Q: A glutamate on a helix of the penicillinase repressor sits between the heavy and light chains of an antibody Fv. What are the sequences?

The target: MNSYYGLSEIEYELMQLFWQSDKELFFAEIVRYCNEQKGHDWAQTTIHTYLSRLIQKNVLTSSRKGYKRSYKAKVSEDELSGIWANKFIETSYENSVTKFLVSFTKKTKLSKEEIDHLHQFLDEQLPNDDSSI

The starting Fv: VH: EVQLVQSGGDLVQPGGSLRLSCAVSGFTISDFPMTWVRQAPGRGLEWVSLIVRNGQTNYADSVKGRFTISRDNSKNTLYLQMNSLRVEDTAVYYCARRMLVNSKESLVEYWGQGTLVTVSS VL: DIQMTQSPSALSASVGDRVTITCQASQDIDYALNWYQQKPGKAPKLLIYDTDNLQTGVPSRFSGGGSGTDFTFTISSLQPEDIATYYCHQGMQKPRTFGQGTKVELK

Predicted complex (target, then binder):
Amino acid sequence: MNSYYGLSEIEYELMQLFWQSDKELFFAEIVRYCNEQKGHDWAQTTIHTYLSRLIQKNVLTSSRKGYKRSYKAKVSEDELSGIWANKFIETSYENSVTKFLVSFTKKTKLSKEEIDHLHQFLDEQLPNDDSSI
Amino acid sequence: EVQLVQSGGDLVQPGGSLRLSCAVSGFTISDFPMTWVRQAPGRGLEWVSLIVRNGQTNYADSVKGRFTISRDNSKNTLYLQMNSLRVEDTAVYYCARRMLVNSKESLVEYWGQGTLVTVSS
Amino acid sequence: DIQMTQSPSALSASVGDRVTITCQASQDIDYALNWYQQKPGKAPKLLIYDTDNLQTGVPSRFSGGGSGTDFTFTISSLQPEDIATYYCHQGMQKPRTFGQGTKVELK
């Protein structure tokens, strides 16, 4: 089904809160976001369950501040995208970027611009001393 | 600067109708949750209604089916349409801008000056 | 509905005194307890949100504490401009409810 880097749609929506926040958030603030800003009208226990799932998925972390618990994103959206892509290639293409690219290009023609960017990127990955140019 | 300026309070008979207005400036009304809170004479504060950013509305049970919260984004104005008014609806009515939690600049709550509604025969 | 009970309902204190007001929720509201100040003829003013966070521009003599069902509000040194009615308010679930208020007067 639809997956946002391995997150459900609701989980992705919650991560957008943390990625867009300029501070760590306490539970009561997350409840207000869900119910006053987004209009979900969810029970506290439901919201707590979603936060626990995000922590289990290693995308959210919490820390204790006195008797309160604060939450923040553990990884950026870009970092999560990379983690998900690596896991996808590992499990579906035997950890081979080449096998992924072969499969992808069977249905999708790369533009000249994209080919040029890939070429430049791959050249940059070569060590100068170990180059077999 | 943020301002909420209220109008529309009046003396009305039971069963009557009245529309309260809350004109806002210094922010775009659709960017924030907006609420109505009332205070009966000599009494404490009572939440009445909320409109969230996406336009969904909520009501206290005491007013559900009789009151309607709405906003006009082109006029930057919040409304409370009150129908089938009862004596127990007599109160000062306040509009307020609720906080947004994801930015320190948005963690400030603002209130209108209040407007009196009297329901009496 | 979550009932909010304040104590005391009224108090008298002198300038410079420490003032403490308590608020009890009928069920667990975690940290979602706010404190409002209201002067006669004026709208309520939010002083403290979520137990212990001061609103912008609020003097540091105001503070809050507690969690779960039991909360406190403290004015460390009462000033003449602090004469008002104070309300606690829970922001955890609908309907968001207020305490009955505590009137603070000068001795």
């Amino acid at each position: 089904m639809n997956s946002y880097y391995g997150l459900s749609e609701i989980e992705y929506e919650l991560m957008q809160l943390f990625w867009q926040s300029d501070k760590e958030l306490f539970f009561a603030e997350i409840v207000r976001y869900c119910n006053e800003q987004k209009g979900h009208d969810w029970a506290q226990t439901t919201i707590h369950t979603y936060l626990s799932r995000l922590i289990q998925k290693n995308v959210l972390t919490s820390s204790r501040k006195g008797y309160k618990r604060s939450y923040k994103a553990k990884v950026s959206e870009d970092e999560l995208s990379g983690i998900w892509a690596n896991k996808f290639i590992e499990t579906s293409y035997e950890n081979s970027v080449t096998k992924f690219l072969v499969s992808f290009t069977k249905k999708t023609k790369l533009s000249k611009e994209e080919i040029d960017h890939l070429h430049q990127f791959l050249d940059e990955q070569l060590p100068n001393d170990d180059s077999s140019i | 600067e943020v301002q909420l300026v209220q109008s529309g309070g009046d003396l009305v008979q039971p069963g009557g109708s009245l529309r309260l207005s809350c004109a806002v400036s210094g922010f775009t009304i659709s960017d924030f949750p907006m609420t109505w809170v009332r205070q009966a004479p000599g009494r404490g504060l009572e939440w009445v209604s909320l409109i969230v950013r996406n336009g969904q509305t909520n009501y206290a049970d005491s007013v559900k089916g009789r009151f309607t919260i709405s906003r006009d984004n082109s006029k930057n104005t919040l409304y409370l349409q009150m129908n089938s008014l009862r004596v127990e609806d007599t109160a000062v009515y306040y509009c307020a801008r609720r906080m947004l939690v994801n930015s320190k600049e948005s963690l400030v709550e603002y209130w209108g000056q209040g407007t009196l509604v009297t329901v009496s025969s | 509905d979550i009932q909010m009970t304040q104590s005391p309902s009224a108090l008298s204190a002198s300038v410079g005194d420490r003032v403490t007001i308590t608020c009890q929720a009928s069920q667990d509201i975690d940290y979602a307890l706010n404190w409002y100040q209201q002067k006669p003829g004026k709208a309520p003013k939010l002083l403290i949100y979520d137990t212990d966070n001061l609103q912008t521009g609020v003097p540091s003599r105001f503070s809050g504490g507690g969690s779960g069902t039991d909360f406190t509000f403290t004015i460390s040194s009462l000033q003449p401009e602090d004469i008002a009615t104070y309300y606690c308010h829970q922001g955890m679930q609908k309907p968001r409810t207020f305490g009955q208020g505590t009137k603070v007067e000068l001795k």

How is that glutamate held?

A: It is E36, and it forms salt bridges with H:R98 and L:R96. H: and L: mark the Fv's heavy and light chains, each numbered sequentially, and target residues have no prefix. All structures and binding outcomes here are computed, not measured. Each round is compared with the incumbent, the best design so far.

Q: Are L:D28T and L:D50K together good or bad for binding?

A: Very bad, by prediction, and no reliable pose emerges. L:D28 only grazes Q44, but L:D50 in CDR-L2, though close to E29, pairs with R32 and hydrogen-bonds to K68 through backbone. A lysine between those basic residues is the likelier problem, although neither replacement is tested alone.

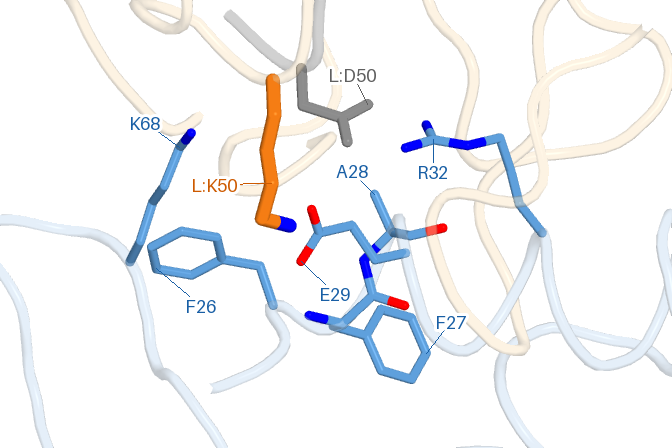
L:D50K on the incumbent's pose near E29, R32 and K68, with the old side chain gray, the new one orange and target residues blue. Here and below, any dashes link polar atoms that lie close in one sampled model; some don't hold up in repeat predictions, and the text doesn't count them.

Q: Does H:P33L bind more tightly than the incumbent?

A: No, predicted binding is essentially unchanged. The CDR-H1 proline rests on E36, and leucine also reaches Q37. H:N102 gains a hydrogen bond to S21, while H:V101 and H:K104 let go of K23 and L:D50 loses its bond to K68. The gains and losses may cancel, and proline stays.

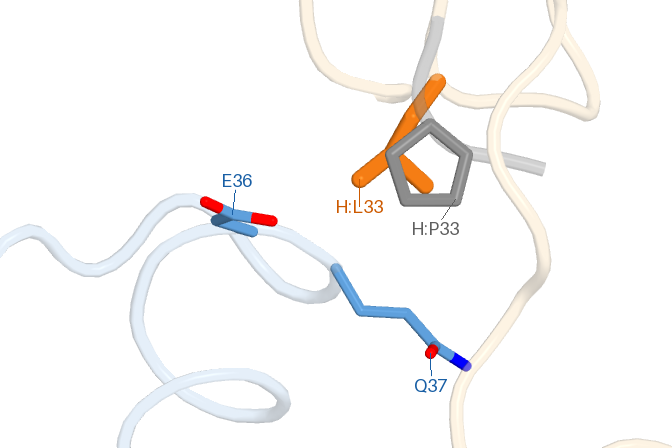
H:P33L beside E36 and Q37.

Q: After L:Y31N, does binding go down?

A: No, it is predicted to go up, making this the incumbent. The CDR-L1 tyrosine lies against Y67 and K68 and hydrogen-bonds to the Y67 backbone. Asparagine still touches K68 but bonds to the A28 backbone instead, so a short polar side chain seems to fit better. The gain comes despite the same losses at K23 and K68 as in the previous round.

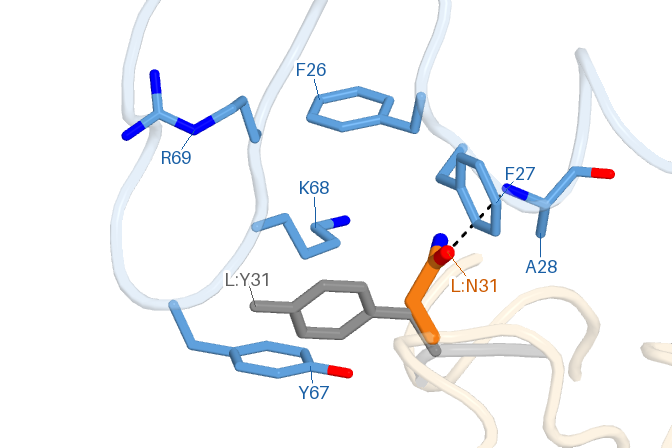
L:Y31N among A28, Y67 and K68.

Q: Is L:Q93R a tighter or a looser binder?

A: Far looser in the prediction, with no dependable pose. The CDR-L3 glutamine merely brushes Q44, so lost contacts do not explain it. Arginine's length or charge may be hard to accommodate here.

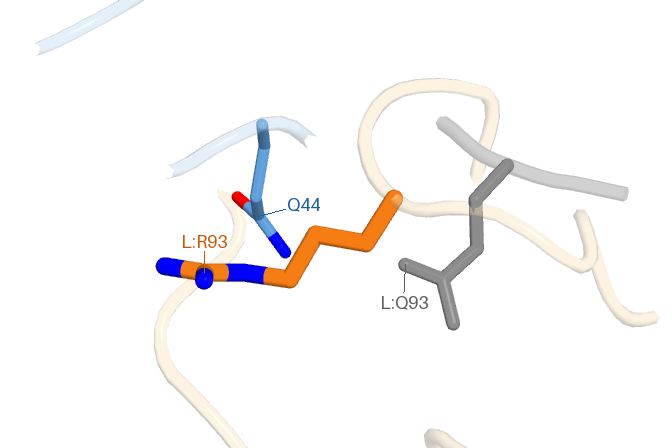
L:Q93R on the incumbent's pose near Q44.

Q: Is pairing L:N31D with L:Q93R good or bad?

A: Very bad for computed binding, again without a settled pose. Aspartate replaces the asparagine touching A28 and K68, but L:Q93R causes such a drop by itself, so this says little about the aspartate.

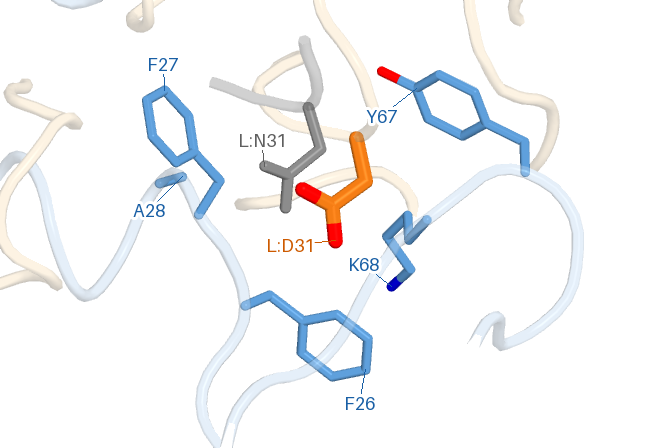
L:N31D on the incumbent's pose near A28 and K68.

Q: Does L:M92N with L:Q93R bind more tightly?

A: No, predicted binding is much weaker and the pose uncertain. L:M92 nestles against F27, V31 and Q44, a largely hydrophobic patch that should suit methionine better than asparagine. With L:Q93R present, though, that cost cannot be separated.

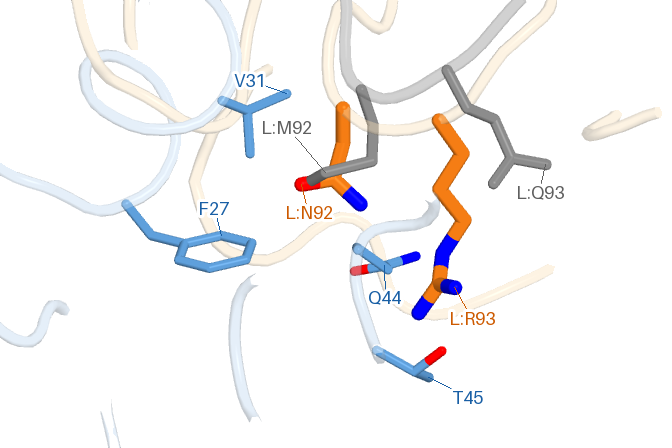
L:M92N and L:Q93R on the incumbent's pose near F27, V31 and Q44.

Q: With H:N54R and L:A32P, does binding fall?

A: Yes, it is predicted to fall steeply. In CDR-H2, arginine keeps the asparagine's hydrogen bond to the K38 backbone and adds packing on K38, a backbone bond to Q37 and a salt bridge to E13. Proline, like alanine, scarcely meets A28. These contacts do not account for the loss, though proline might strain CDR-L1.

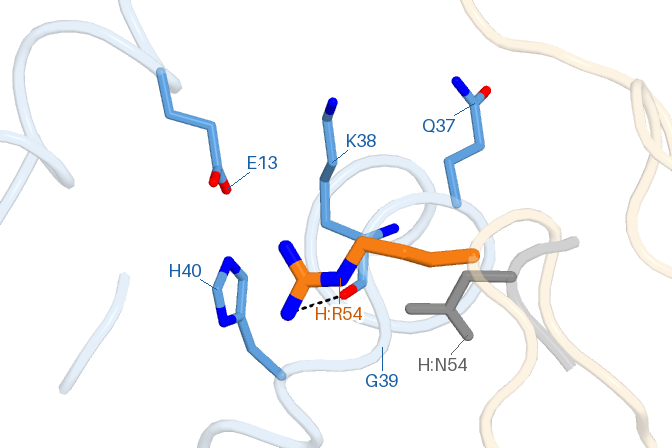
H:N54R near E13, Q37 and K38.

Q: Do H:P33L and L:N53A give a tighter or a looser binder?

A: A much looser one, computationally, with no trustworthy pose. The leucine beside E36 is tolerated in the starting design, and L:N53 has no lasting target contact. The cause is unclear and could be the alanine, the combination or the changed background.

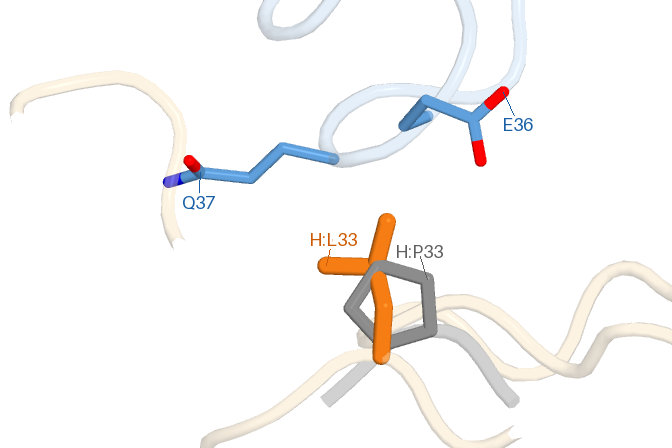
H:P33L with E36 and Q37.

Q: Are H:L50I and H:L100M good or bad for binding?

A: Very bad, as modelled, and no convincing pose is found. H:L50 leans on E36, and H:L100 in CDR-H3 on Q37. Both replacements stay hydrophobic, which suggests that shape matters at one or both positions. The incumbent keeps its leucines.

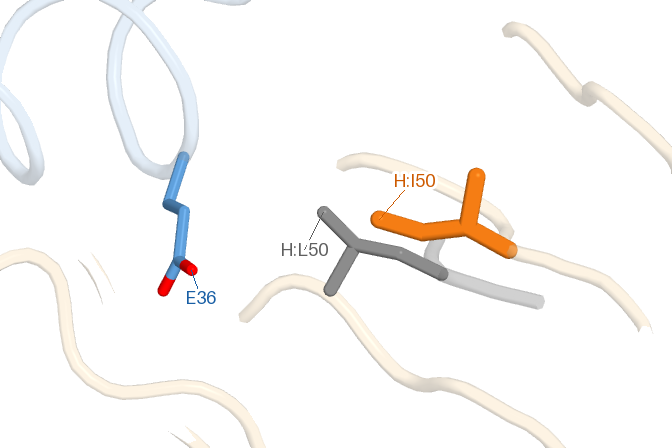
H:L50I on the incumbent's pose beside E36.

Q: Does H:R53V bind more tightly?

A: No, expected binding is about the same, so arginine stays. Both side chains lie against Q37, and the valine variant adds a backbone-to-backbone hydrogen bond with E36. The positive charge appears dispensable here.

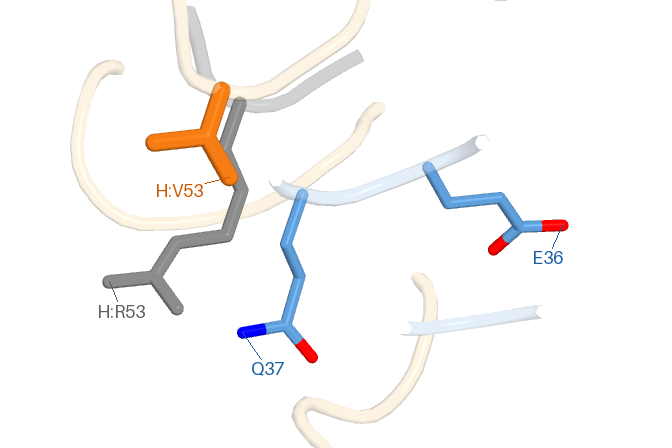
H:R53V next to E36 and Q37.

Q: After H:N58S and H:V101D, does binding go down?

A: Yes, sharply in the prediction. H:N58 loses only a faint touch on D41. H:V101 packs against E29, R32 and Y33 and bonds to Q37 through its backbone. Aspartate gains a salt bridge to R32 but gives up Y33 and Q37 and puts negative charge near E29. Elsewhere, H:R53 gains a bond to Q37 and H:L50 leaves E36. Charging a snug hydrophobic position is the probable, though unisolated, cause.

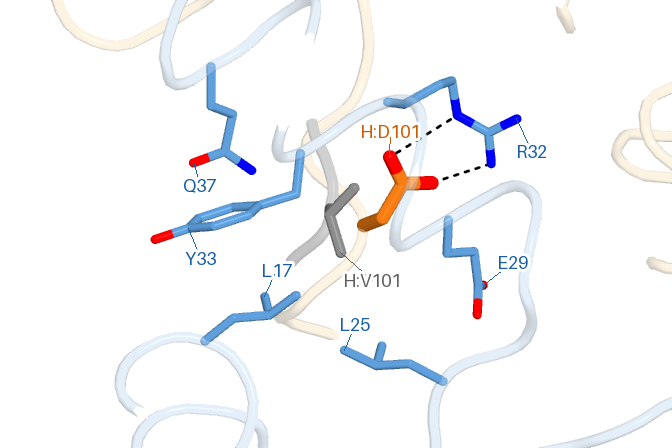
H:V101D among E29, R32, Y33 and Q37.

Q: Is L:N31D with L:K94F tighter or looser?

A: Tighter, by prediction, and it becomes the incumbent. Aspartate keeps the bond to the A28 backbone, packs on A28 and K68, and adds a salt bridge to K68. In CDR-L3, phenylalanine trades the lysine's salt bridge with D41 for packing on N35. H:Q56 also bonds to the G39 backbone, and L:D50 regains its bond to K68. An acid beside K68 makes chemical sense, but the credit belongs to the pair.

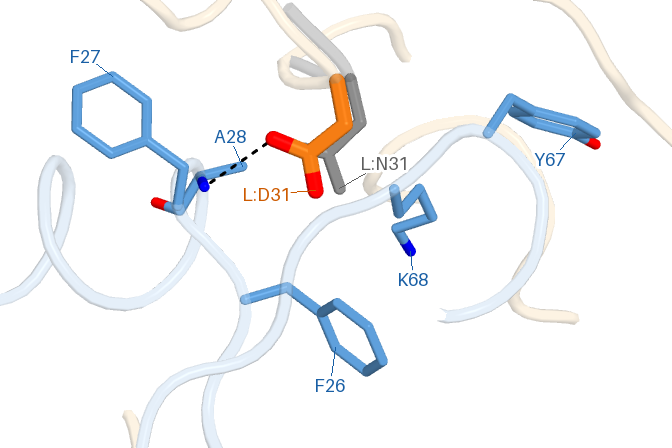
L:N31D beside A28 and K68.

Q: Are H:L50Q and L:D31K good or bad?

A: Very bad for predicted binding. Glutamine still rests on E36, but lysine loses the A28 hydrogen bond and turns the K68 salt bridge into a meeting of like charges. H:R53 and H:Q56 also lose bonds to E36 and G39, and new contacts, including L:D30 to A28, evidently fail to compensate. Repulsion is plausible, though the glutamine may contribute.

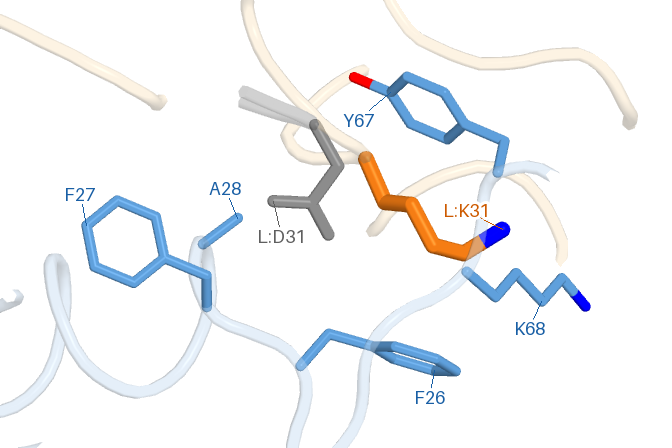
L:D31K near A28 and K68.

Q: Does H:P33N with L:N53Q bind more tightly?

A: No, computed binding is far weaker. Asparagine keeps the proline's packing on E36 and adds a hydrogen bond to its backbone, while H:R53 loses its own bond there. L:N53Q gives up a slight touch on K68. Such small shifts hardly explain the drop, and either replacement could be responsible.

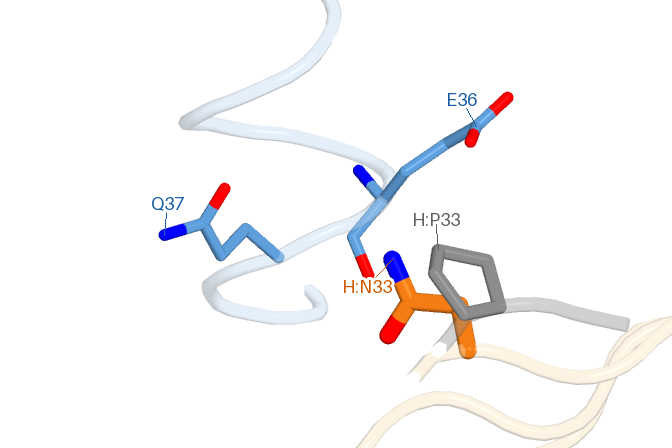
H:P33N alongside E36 and Q37.

Q: After H:V52A and L:D30S, does binding decline?

A: No, it is predicted to rise, and both enter the incumbent. Valine touches E36, Q37 and G39, whereas alanine touches only E36. Nearby, H:N54 gains a backbone bond with Q37 and packing on K38, and H:V101 reaches L17, though H:Q56 loses its bond to G39. Serine, like the aspartate before it, lies against F27. Less bulk may let CDR-H2 settle closer, and a neutral residue may suit the aromatic ring, but the effects are not separated.

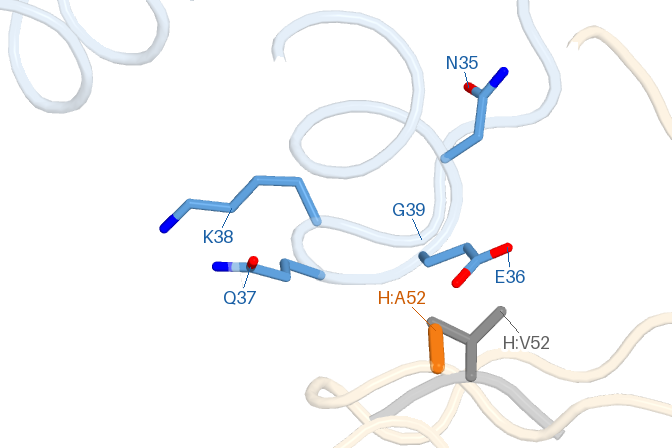
H:V52A near E36, Q37 and G39.

Q: Is H:L107Y tighter or looser?

A: Neither, as its predicted affinity roughly matches the incumbent's. This CDR-H3 leucine has no stable target contact by now. Tyrosine packs on K23 and hydrogen-bonds to K23 and E29, and L:D50 is no longer close to E29. The new bonds may do little more than replace bonds to water, and leucine stays.

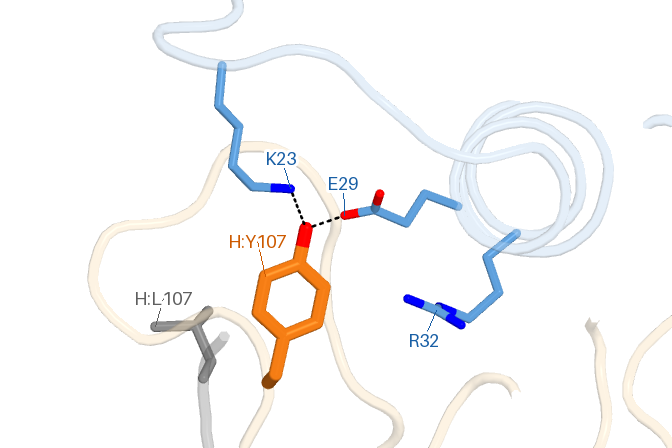
H:L107Y near K23, E29 and R32.

Q: Which design comes out best?

A: The one carrying H:V52A, L:D30S, L:Y31D and L:K94F. It is predicted to bind far better than the start, with a confidently modelled interface.

Its sequence: VH: EVQLVQSGGDLVQPGGSLRLSCAVSGFTISDFPMTWVRQAPGRGLEWVSLIARNGQTNYADSVKGRFTISRDNSKNTLYLQMNSLRVEDTAVYYCARRMLVNSKESLVEYWGQGTLVTVSS VL: DIQMTQSPSALSASVGDRVTITCQASQDISDALNWYQQKPGKAPKLLIYDTDNLQTGVPSRFSGGGSGTDFTFTISSLQPEDIATYYCHQGMQFPRTFGQGTKVELK

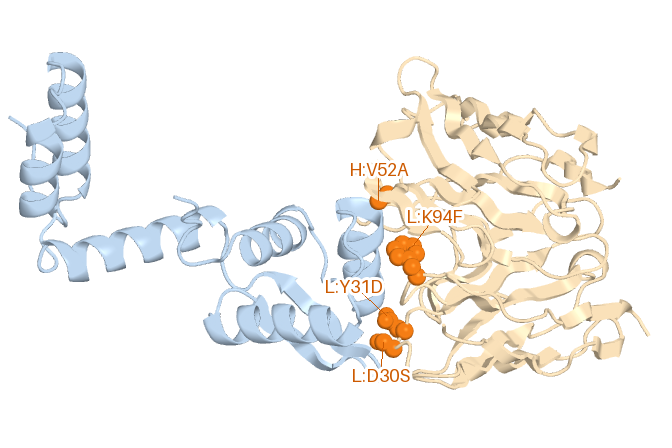
The final complex, with the target pale blue, the binder pale orange and side chains that differ from the start as orange spheres.

Q: What does this target want from a binder?

A: The predictions favor a design that clasps E36 between H:R98 and L:R96, with H:P33, H:L50 and a small H:A52 packed around it. CDR-H2 follows the backbone from E36 to K38 through H:R53 and H:N54. Hydrophobic side chains cover the neighboring surfaces: H:L100 on Q37, H:V101 against L17, L25 and Y33, L:M92 against F27 and V31, and L:F94 on N35.

On the light chain, they favor a short polar or acidic residue at position 31, bonded to the A28 backbone, with a neutral L:S30 beside F27. The acids L:D31 and L:D52 meet K68, and L:D50 meets R32.

The clearest thing to avoid is L:Q93R. Lysine at light positions 31 or 50 and aspartate at heavy position 101 also look unfavorable, though each appears only with another replacement. Extra hydrogen bonds or salt bridges alone are no assurance of better predicted binding.